# Substitutions in a minibinder against Bacillota catalase

Target, catalase from Bacillota: MPWTATYIQAKGDPLADLYEDIAAEEKARATYQWLIDMTDDVDLQDSLKFLREREIVHALRFKESVQIIIDEREQKRVF

Starting binder: DIISSAKRIAAKGTDSSEMARQMAKVVRYFRENRSKVNARVARRGEPASALDMILRRILRMFARFVSREDAAEIERLIQ

Structure prediction before any mutation:
Amino acid sequence: MPWTATYIQAKGDPLADLYEDIAAEEKARATYQWLIDMTDDVDLQDSLKFLREREIVHALRFKESVQIIIDEREQKRVF
Amino acid sequence: DIISSAKRIAAKGTDSSEMARQMAKVVRYFRENRSKVNARVARRGEPASALDMILRRILRMFARFVSREDAAEIERLIQ
């Protein structure tokens, strides 16, 4: 197992940052649903749904960014 | 370069002002209606701190997508 090289690569790795961002977006979506359930105010529910939908868009764009980084690294692996 | 551009697109620019406005609306609602919401939280068997914990989680996530000034203003409304 290449523990040393993998560990060095993980330090400050933008890919790890993006995976954390994706996980946070998914957590936030569930949290917005919880808040929707705690109110009967339709206007507030609409505001919460807007914010929830933006998390979906953000997560999709972070996943796209992950693929861009993976593709760039595949091109740069030269031996 | 490519990584920076992808993260900027995902995190910033297209909806940050609207997200800040909607989040402020949400926070003001739950602050102004705290007693009513906390009664509902208790009726559902959730911990008494659940609303505050949920709002803090969302704000930490939210701060990635809005200006530092907007995030600080919204955080003061929660504190």

All structures were modelled, so every effect on binding is a prediction rather than a measurement.

## Tyrosine in place of Ile3, aspartate in place of Val26

The binder's Ile3, in helix 1, touched target Pro14 and Ile69, while Val26, in helix 2, lay against target Leu44 and Leu48. The variant ranked lower than the start, which remained the current lead. Tyr3 added a hydrogen bond to target Asp17, and Asp26 one to Ser47, but packing was lost elsewhere. A charge beside leucines may have been costly, though neither substitution was isolated.

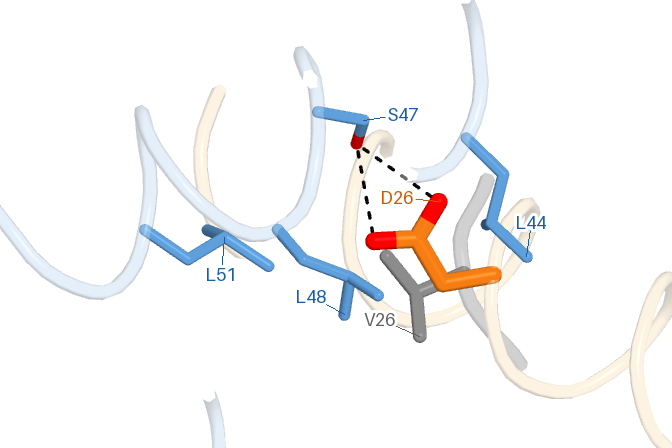
Aspartate (orange) in place of Val26 (gray), with target Leu44, Ser47, Leu48 and Leu51 (blue). In every panel, a dashed line is a polar contact in that particular model; a bond that most other predictions lack is treated as absent in the text.

## Phenylalanine in place of Arg40

Arg40, in helix 2, formed a salt bridge with target Asp40, hydrogen-bonded to the Asp37 backbone and touched Met38. Predicted binding was weaker, so arginine stayed. The ring rested on target Asp37 and Met38 but could make neither polar interaction, which probably explained the drop.

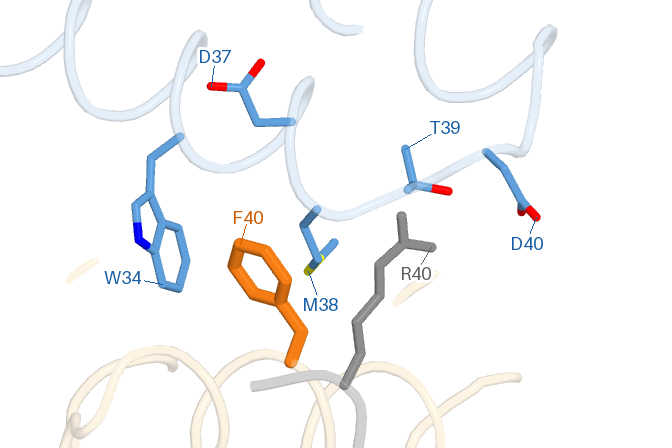
Phenylalanine in place of Arg40, with target Asp37, Met38 and Asp40.

## Arginine in place of Phe30, serine in place of Phe65

Phe30, in helix 2, contacted target Leu35 and Leu44; Phe65, in helix 3, met target Glu25, His58 and Phe62. This variant was far less likely to bind, by the model, and was dropped. It could not be placed reliably on the target, leaving its contacts unknown. Lost aromatic packing or a charge among leucines could each have contributed.

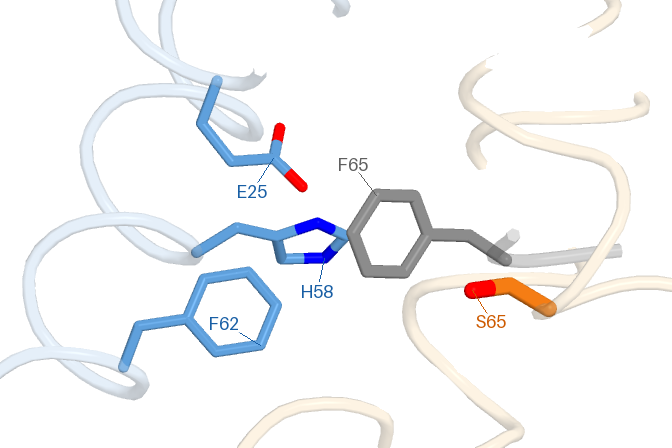
Serine in place of Phe65, with target Glu25, His58 and Phe62.

## Serine in place of Arg57

Arg57, in helix 3, only grazed target Thr31. The ranking hardly moved, and the current lead stood. Serine just reached target Lys27, apparently trading one marginal contact for another.

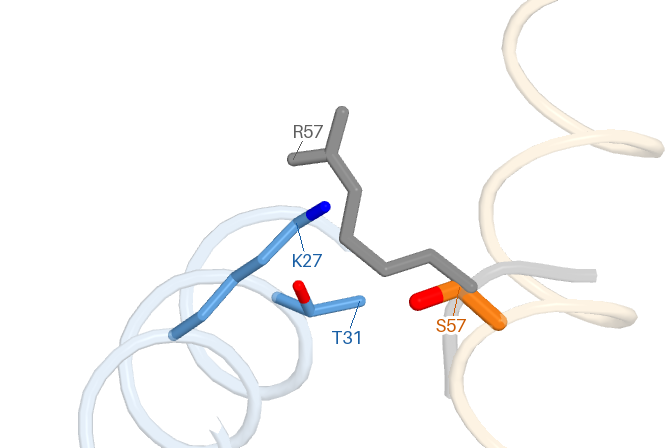
Serine in place of Arg57, with target Lys27 and Thr31.

## Phenylalanine in place of Arg57, tyrosine in place of Phe65

Arg57 had only its faint contact with target Thr31, while Phe65 sat against target Glu25, His58 and Phe62. The pair came out ahead in the prediction and became the current lead. Phe57 lay across target Lys27, Ala28 and Thr31. Tyr65 lost target Phe62 but kept its other neighbours and hydrogen-bonded to Glu25. The broader packing, the hydroxyl paired with a carboxylate, or both could have helped.

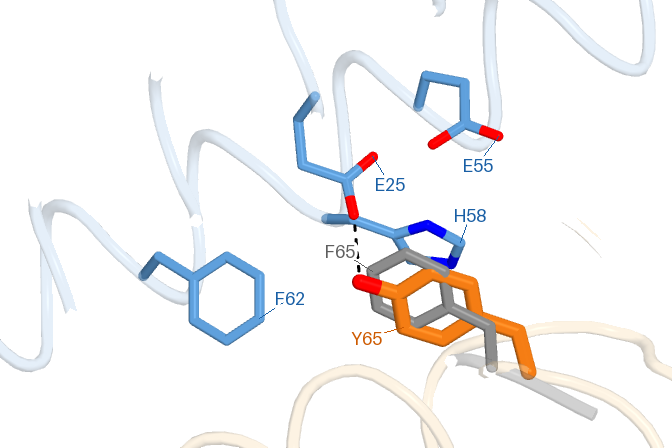
Tyrosine in place of Phe65, with target Glu25, His58 and Phe62.

## Aspartate in place of Thr14

Thr14, in the loop after helix 1, hydrogen-bonded to target His58. Predicted binding was stronger with aspartate, which was carried forward. Asp14 kept that bond, packed against the histidine and formed a salt bridge with target Arg54. Matching this positive charge was the likely benefit.

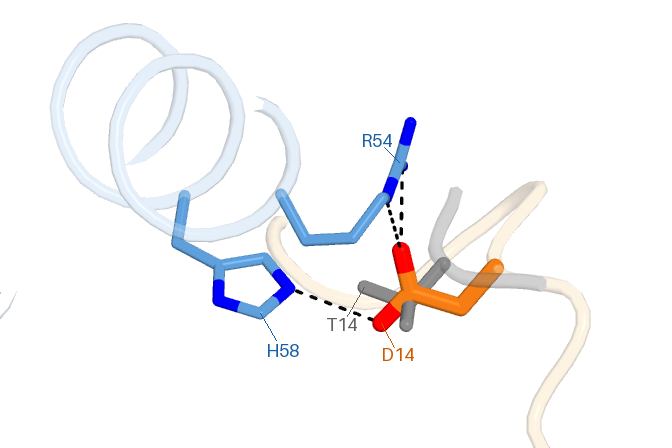
Aspartate in place of Thr14, with target Arg54 and His58.

## Valine in place of Ile2

In the current lead, Ile2 of helix 1 touched target Pro14 and Ile69. The variant ranked about level and was not kept. The shorter valine reached only Ile69, suggesting that the proline contact mattered little.

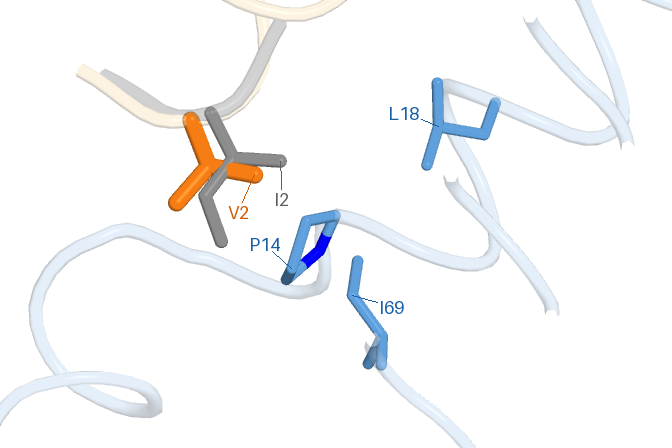
Valine in place of Ile2, with target Pro14, Leu18 and Ile69.

## Tyrosine in place of Ile3, serine in place of Ala11

In helix 1, Ile3 now rested on target Asp17 and Leu18, and Ala11 brushed target His58. Predicted binding was essentially unchanged, and neither substitution was retained. Tyr3 instead met target Ile69 and hydrogen-bonded to Glu72, while Ser11 stayed marginal. The new contacts may simply have offset those lost.

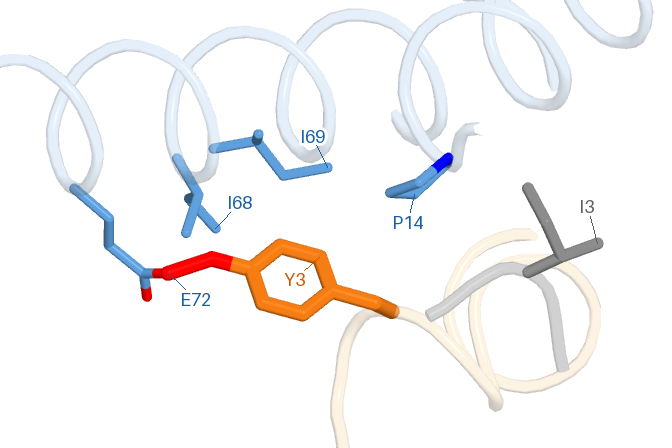
Tyrosine in place of Ile3, with the old binder overlaid on the new pose beside target Pro14, Ile69 and Glu72.

## Asparagine in place of Val41

Val41, in helix 2, contacted target Trp34 and Met38. The model rated the variant about as likely to bind, so valine stayed. Asparagine kept only Met38, while binder Ile58 gained target Ala28. This position seemed to tolerate a small polar residue.

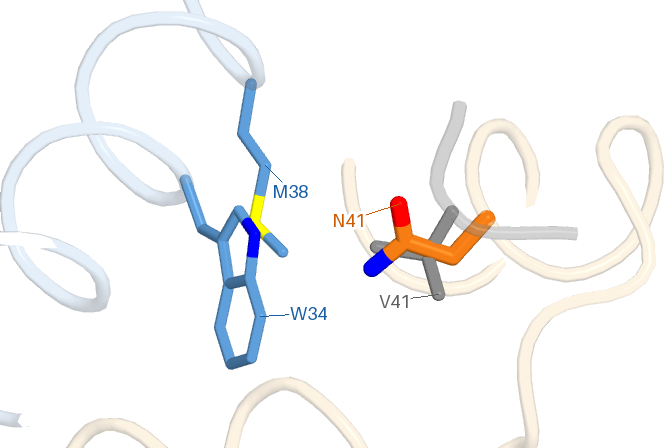
Asparagine in place of Val41, with target Trp34 and Met38.

## Arginine in place of Phe57

This reversion removed the ring covering target Lys27, Ala28 and Thr31. It came out about even in the prediction, and the current lead kept Phe57. Arginine scarcely reached Thr31, so the ring's packing appeared dispensable. That pointed to binder Tyr65 as the main source of the earlier paired gain.

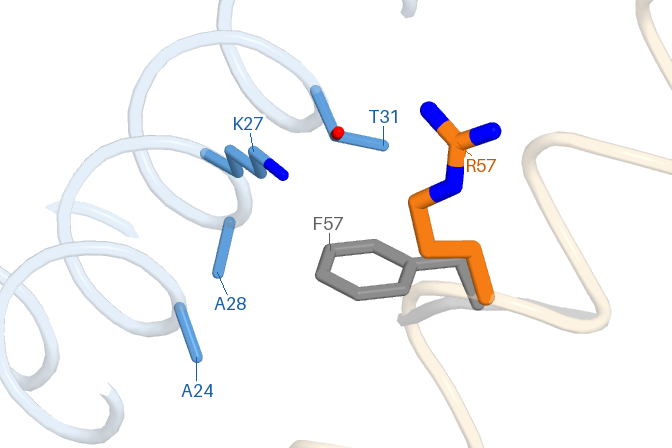
Arginine in place of Phe57, with target Lys27, Ala28 and Thr31.

## Isoleucine in place of Phe30

The binder's Phe30 leaned on target Leu35 and Leu44. The ranking was much the same, and phenylalanine remained. Isoleucine made no consistent target contact, and binder Tyr29 lost its hydrogen bond to target Thr39. The contacts did not explain why these losses were tolerated.

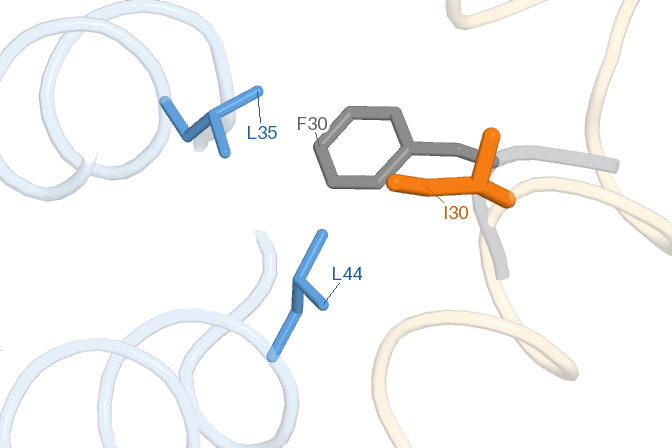
Isoleucine in place of Phe30, with target Leu35 and Leu44.

## Leucine in place of Arg64

Arg64, in helix 3, formed salt bridges with target Asp21 and Glu25. Predicted binding held roughly steady, leaving the current lead in place. Leucine found no lasting partner, but binder Lys7 paired with target Asp21, perhaps compensating.

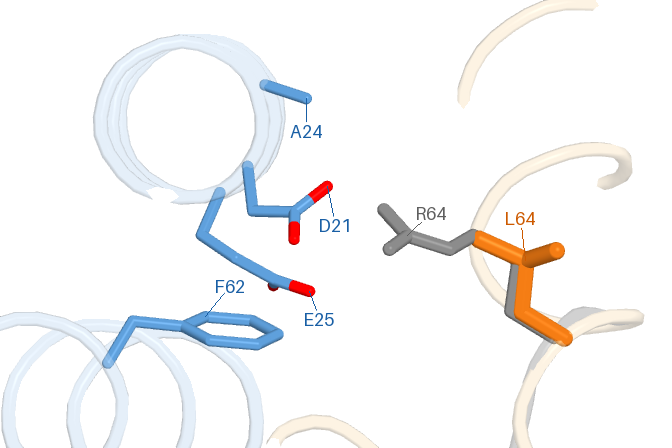
Leucine in place of Arg64, with target Asp21 and Glu25.

## Asparagine in place of Tyr65

Tyr65 hydrogen-bonded to target Glu25 and lay against both Glu25 and His58. The variant came out behind in the prediction and was set aside. Asparagine only skimmed target Glu55 and His58, and binder Asp14 lost its packing on that histidine. A polar group was apparently insufficient without the ring's reach and surface.

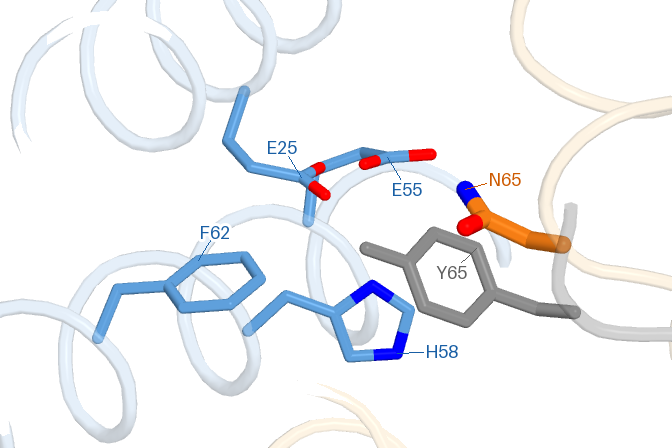
Asparagine in place of Tyr65, with target Glu25, Glu55 and His58.

## Lysine in place of Ile54

Ile54, in helix 3, touched target Thr31, Trp34 and Leu35. The variant ranked higher and became the current lead. Lysine, whose long hydrocarbon stem can pack against rings, kept Thr31 and Trp34 but lost Leu35. Target Trp34 also gained a hydrogen bond from binder Glu46 and contact with binder Leu51, while binder Met19 regained target Leu51. Fuller enclosure of the tryptophan may have driven the gain.

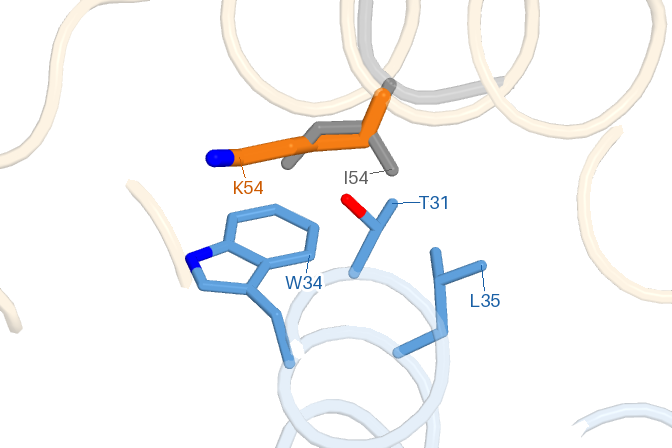
Lysine in place of Ile54, with target Thr31, Trp34 and Leu35.

## Serine in place of Ile58

Ile58, a helical turn further on, sat among target Thr31, Tyr32 and Leu35. The prediction showed little difference, and isoleucine was retained. Serine kept only Tyr32, while binder Phe30 gained target Leu48. The contacts left it unclear why losing so much bulk cost so little.

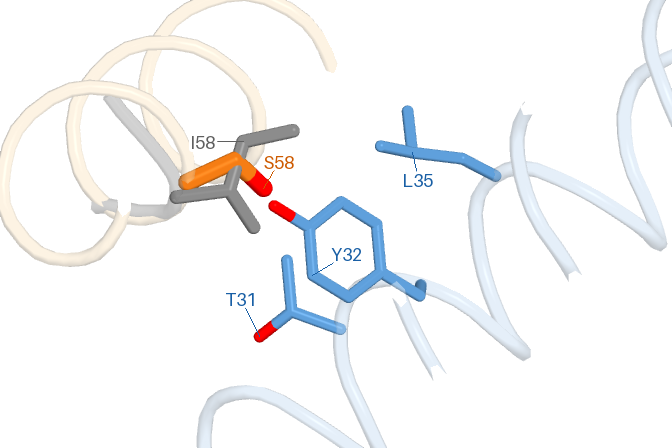
Serine in place of Ile58, with target Thr31, Tyr32 and Leu35.

## Tyrosine in place of Leu51

The binder's Leu51, in helix 3, rested on target Trp34. By the model, the variant was less likely to bind, and it was dropped. Tyrosine still touched Trp34, but binder Leu55 lost target Leu35 and binder Met19 lost target Leu51. The larger side chain may have disturbed packing across the interface.

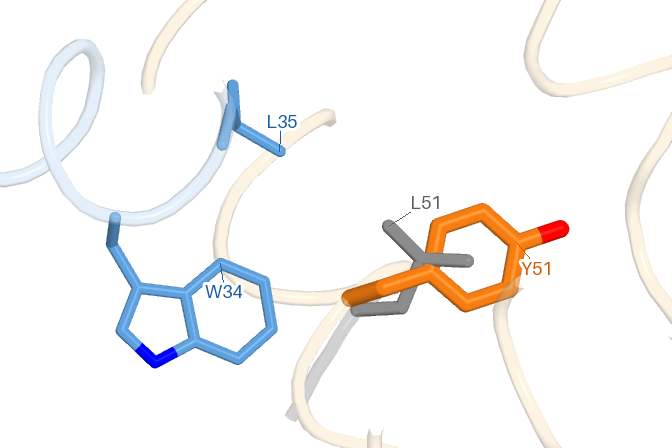
Tyrosine in place of binder Leu51, with target Trp34 and Leu35.

## Phenylalanine in place of Ile2

In the current lead, Ile2 made only glancing contact with target Pro14 and Ile69. The variant ranked about the same and was not adopted. The ring packed against both, but binder Ile3 lost target Leu18, possibly cancelling any benefit.

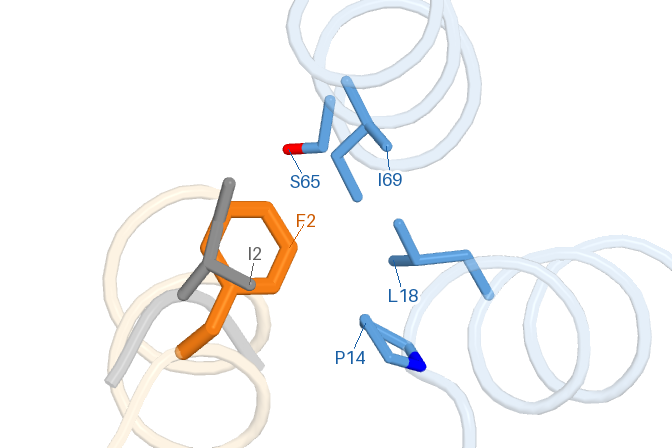
Phenylalanine in place of Ile2, with target Pro14, Leu18 and Ile69.

## The resulting design

The best design overall carried aspartate in place of Thr14, lysine in place of Ile54, phenylalanine in place of Arg57 and tyrosine in place of Phe65. It ranked far higher than the start, with a confidently predicted interface.

Final binder: DIISSAKRIAAKGDDSSEMARQMAKVVRYFRENRSKVNARVARRGEPASALDMKLRFILRMFARYVSREDAAEIERLIQ

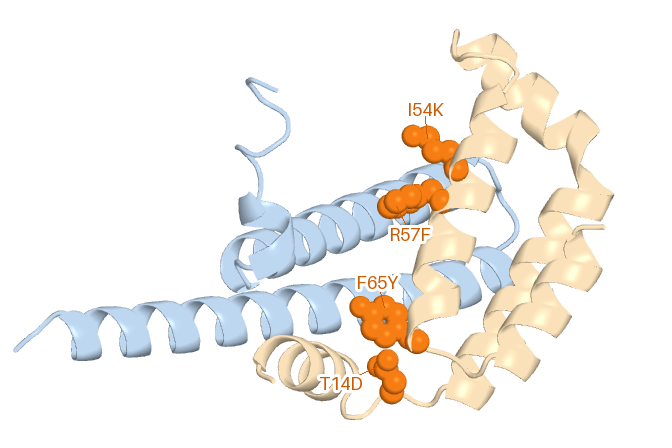
The final complex, with the target pale blue, the binder pale orange and the side chains that differ from the start as orange spheres.

## What this target wants from a binder

The predictions favored complementary chemistry around target His58: aspartate at binder position 14 to pair with target Arg54, and tyrosine at binder position 65 to provide a ring and a hydrogen bond to target Glu25. Around target Trp34, they favored binder Lys54 and Leu51, supported by Glu46. At binder position 40, arginine suited the target's acidic loop better than phenylalanine.

Between these sites, binder Met19, Met23, Val26, Tyr29 and Phe30 covered a leucine-rich target surface, suggesting a preference for hydrophobic side chains, although only Phe30 was varied alone and it tolerated isoleucine. Binder positions 2, 41, 57, 58 and 64 accepted the single substitutions tried with little predicted effect.

The predictions argued against losing the polar contacts at binder position 40, shrinking position 65 or putting a bulky ring at 51. Charges at binder positions 26 and 30 also looked risky, though that evidence came only from paired substitutions.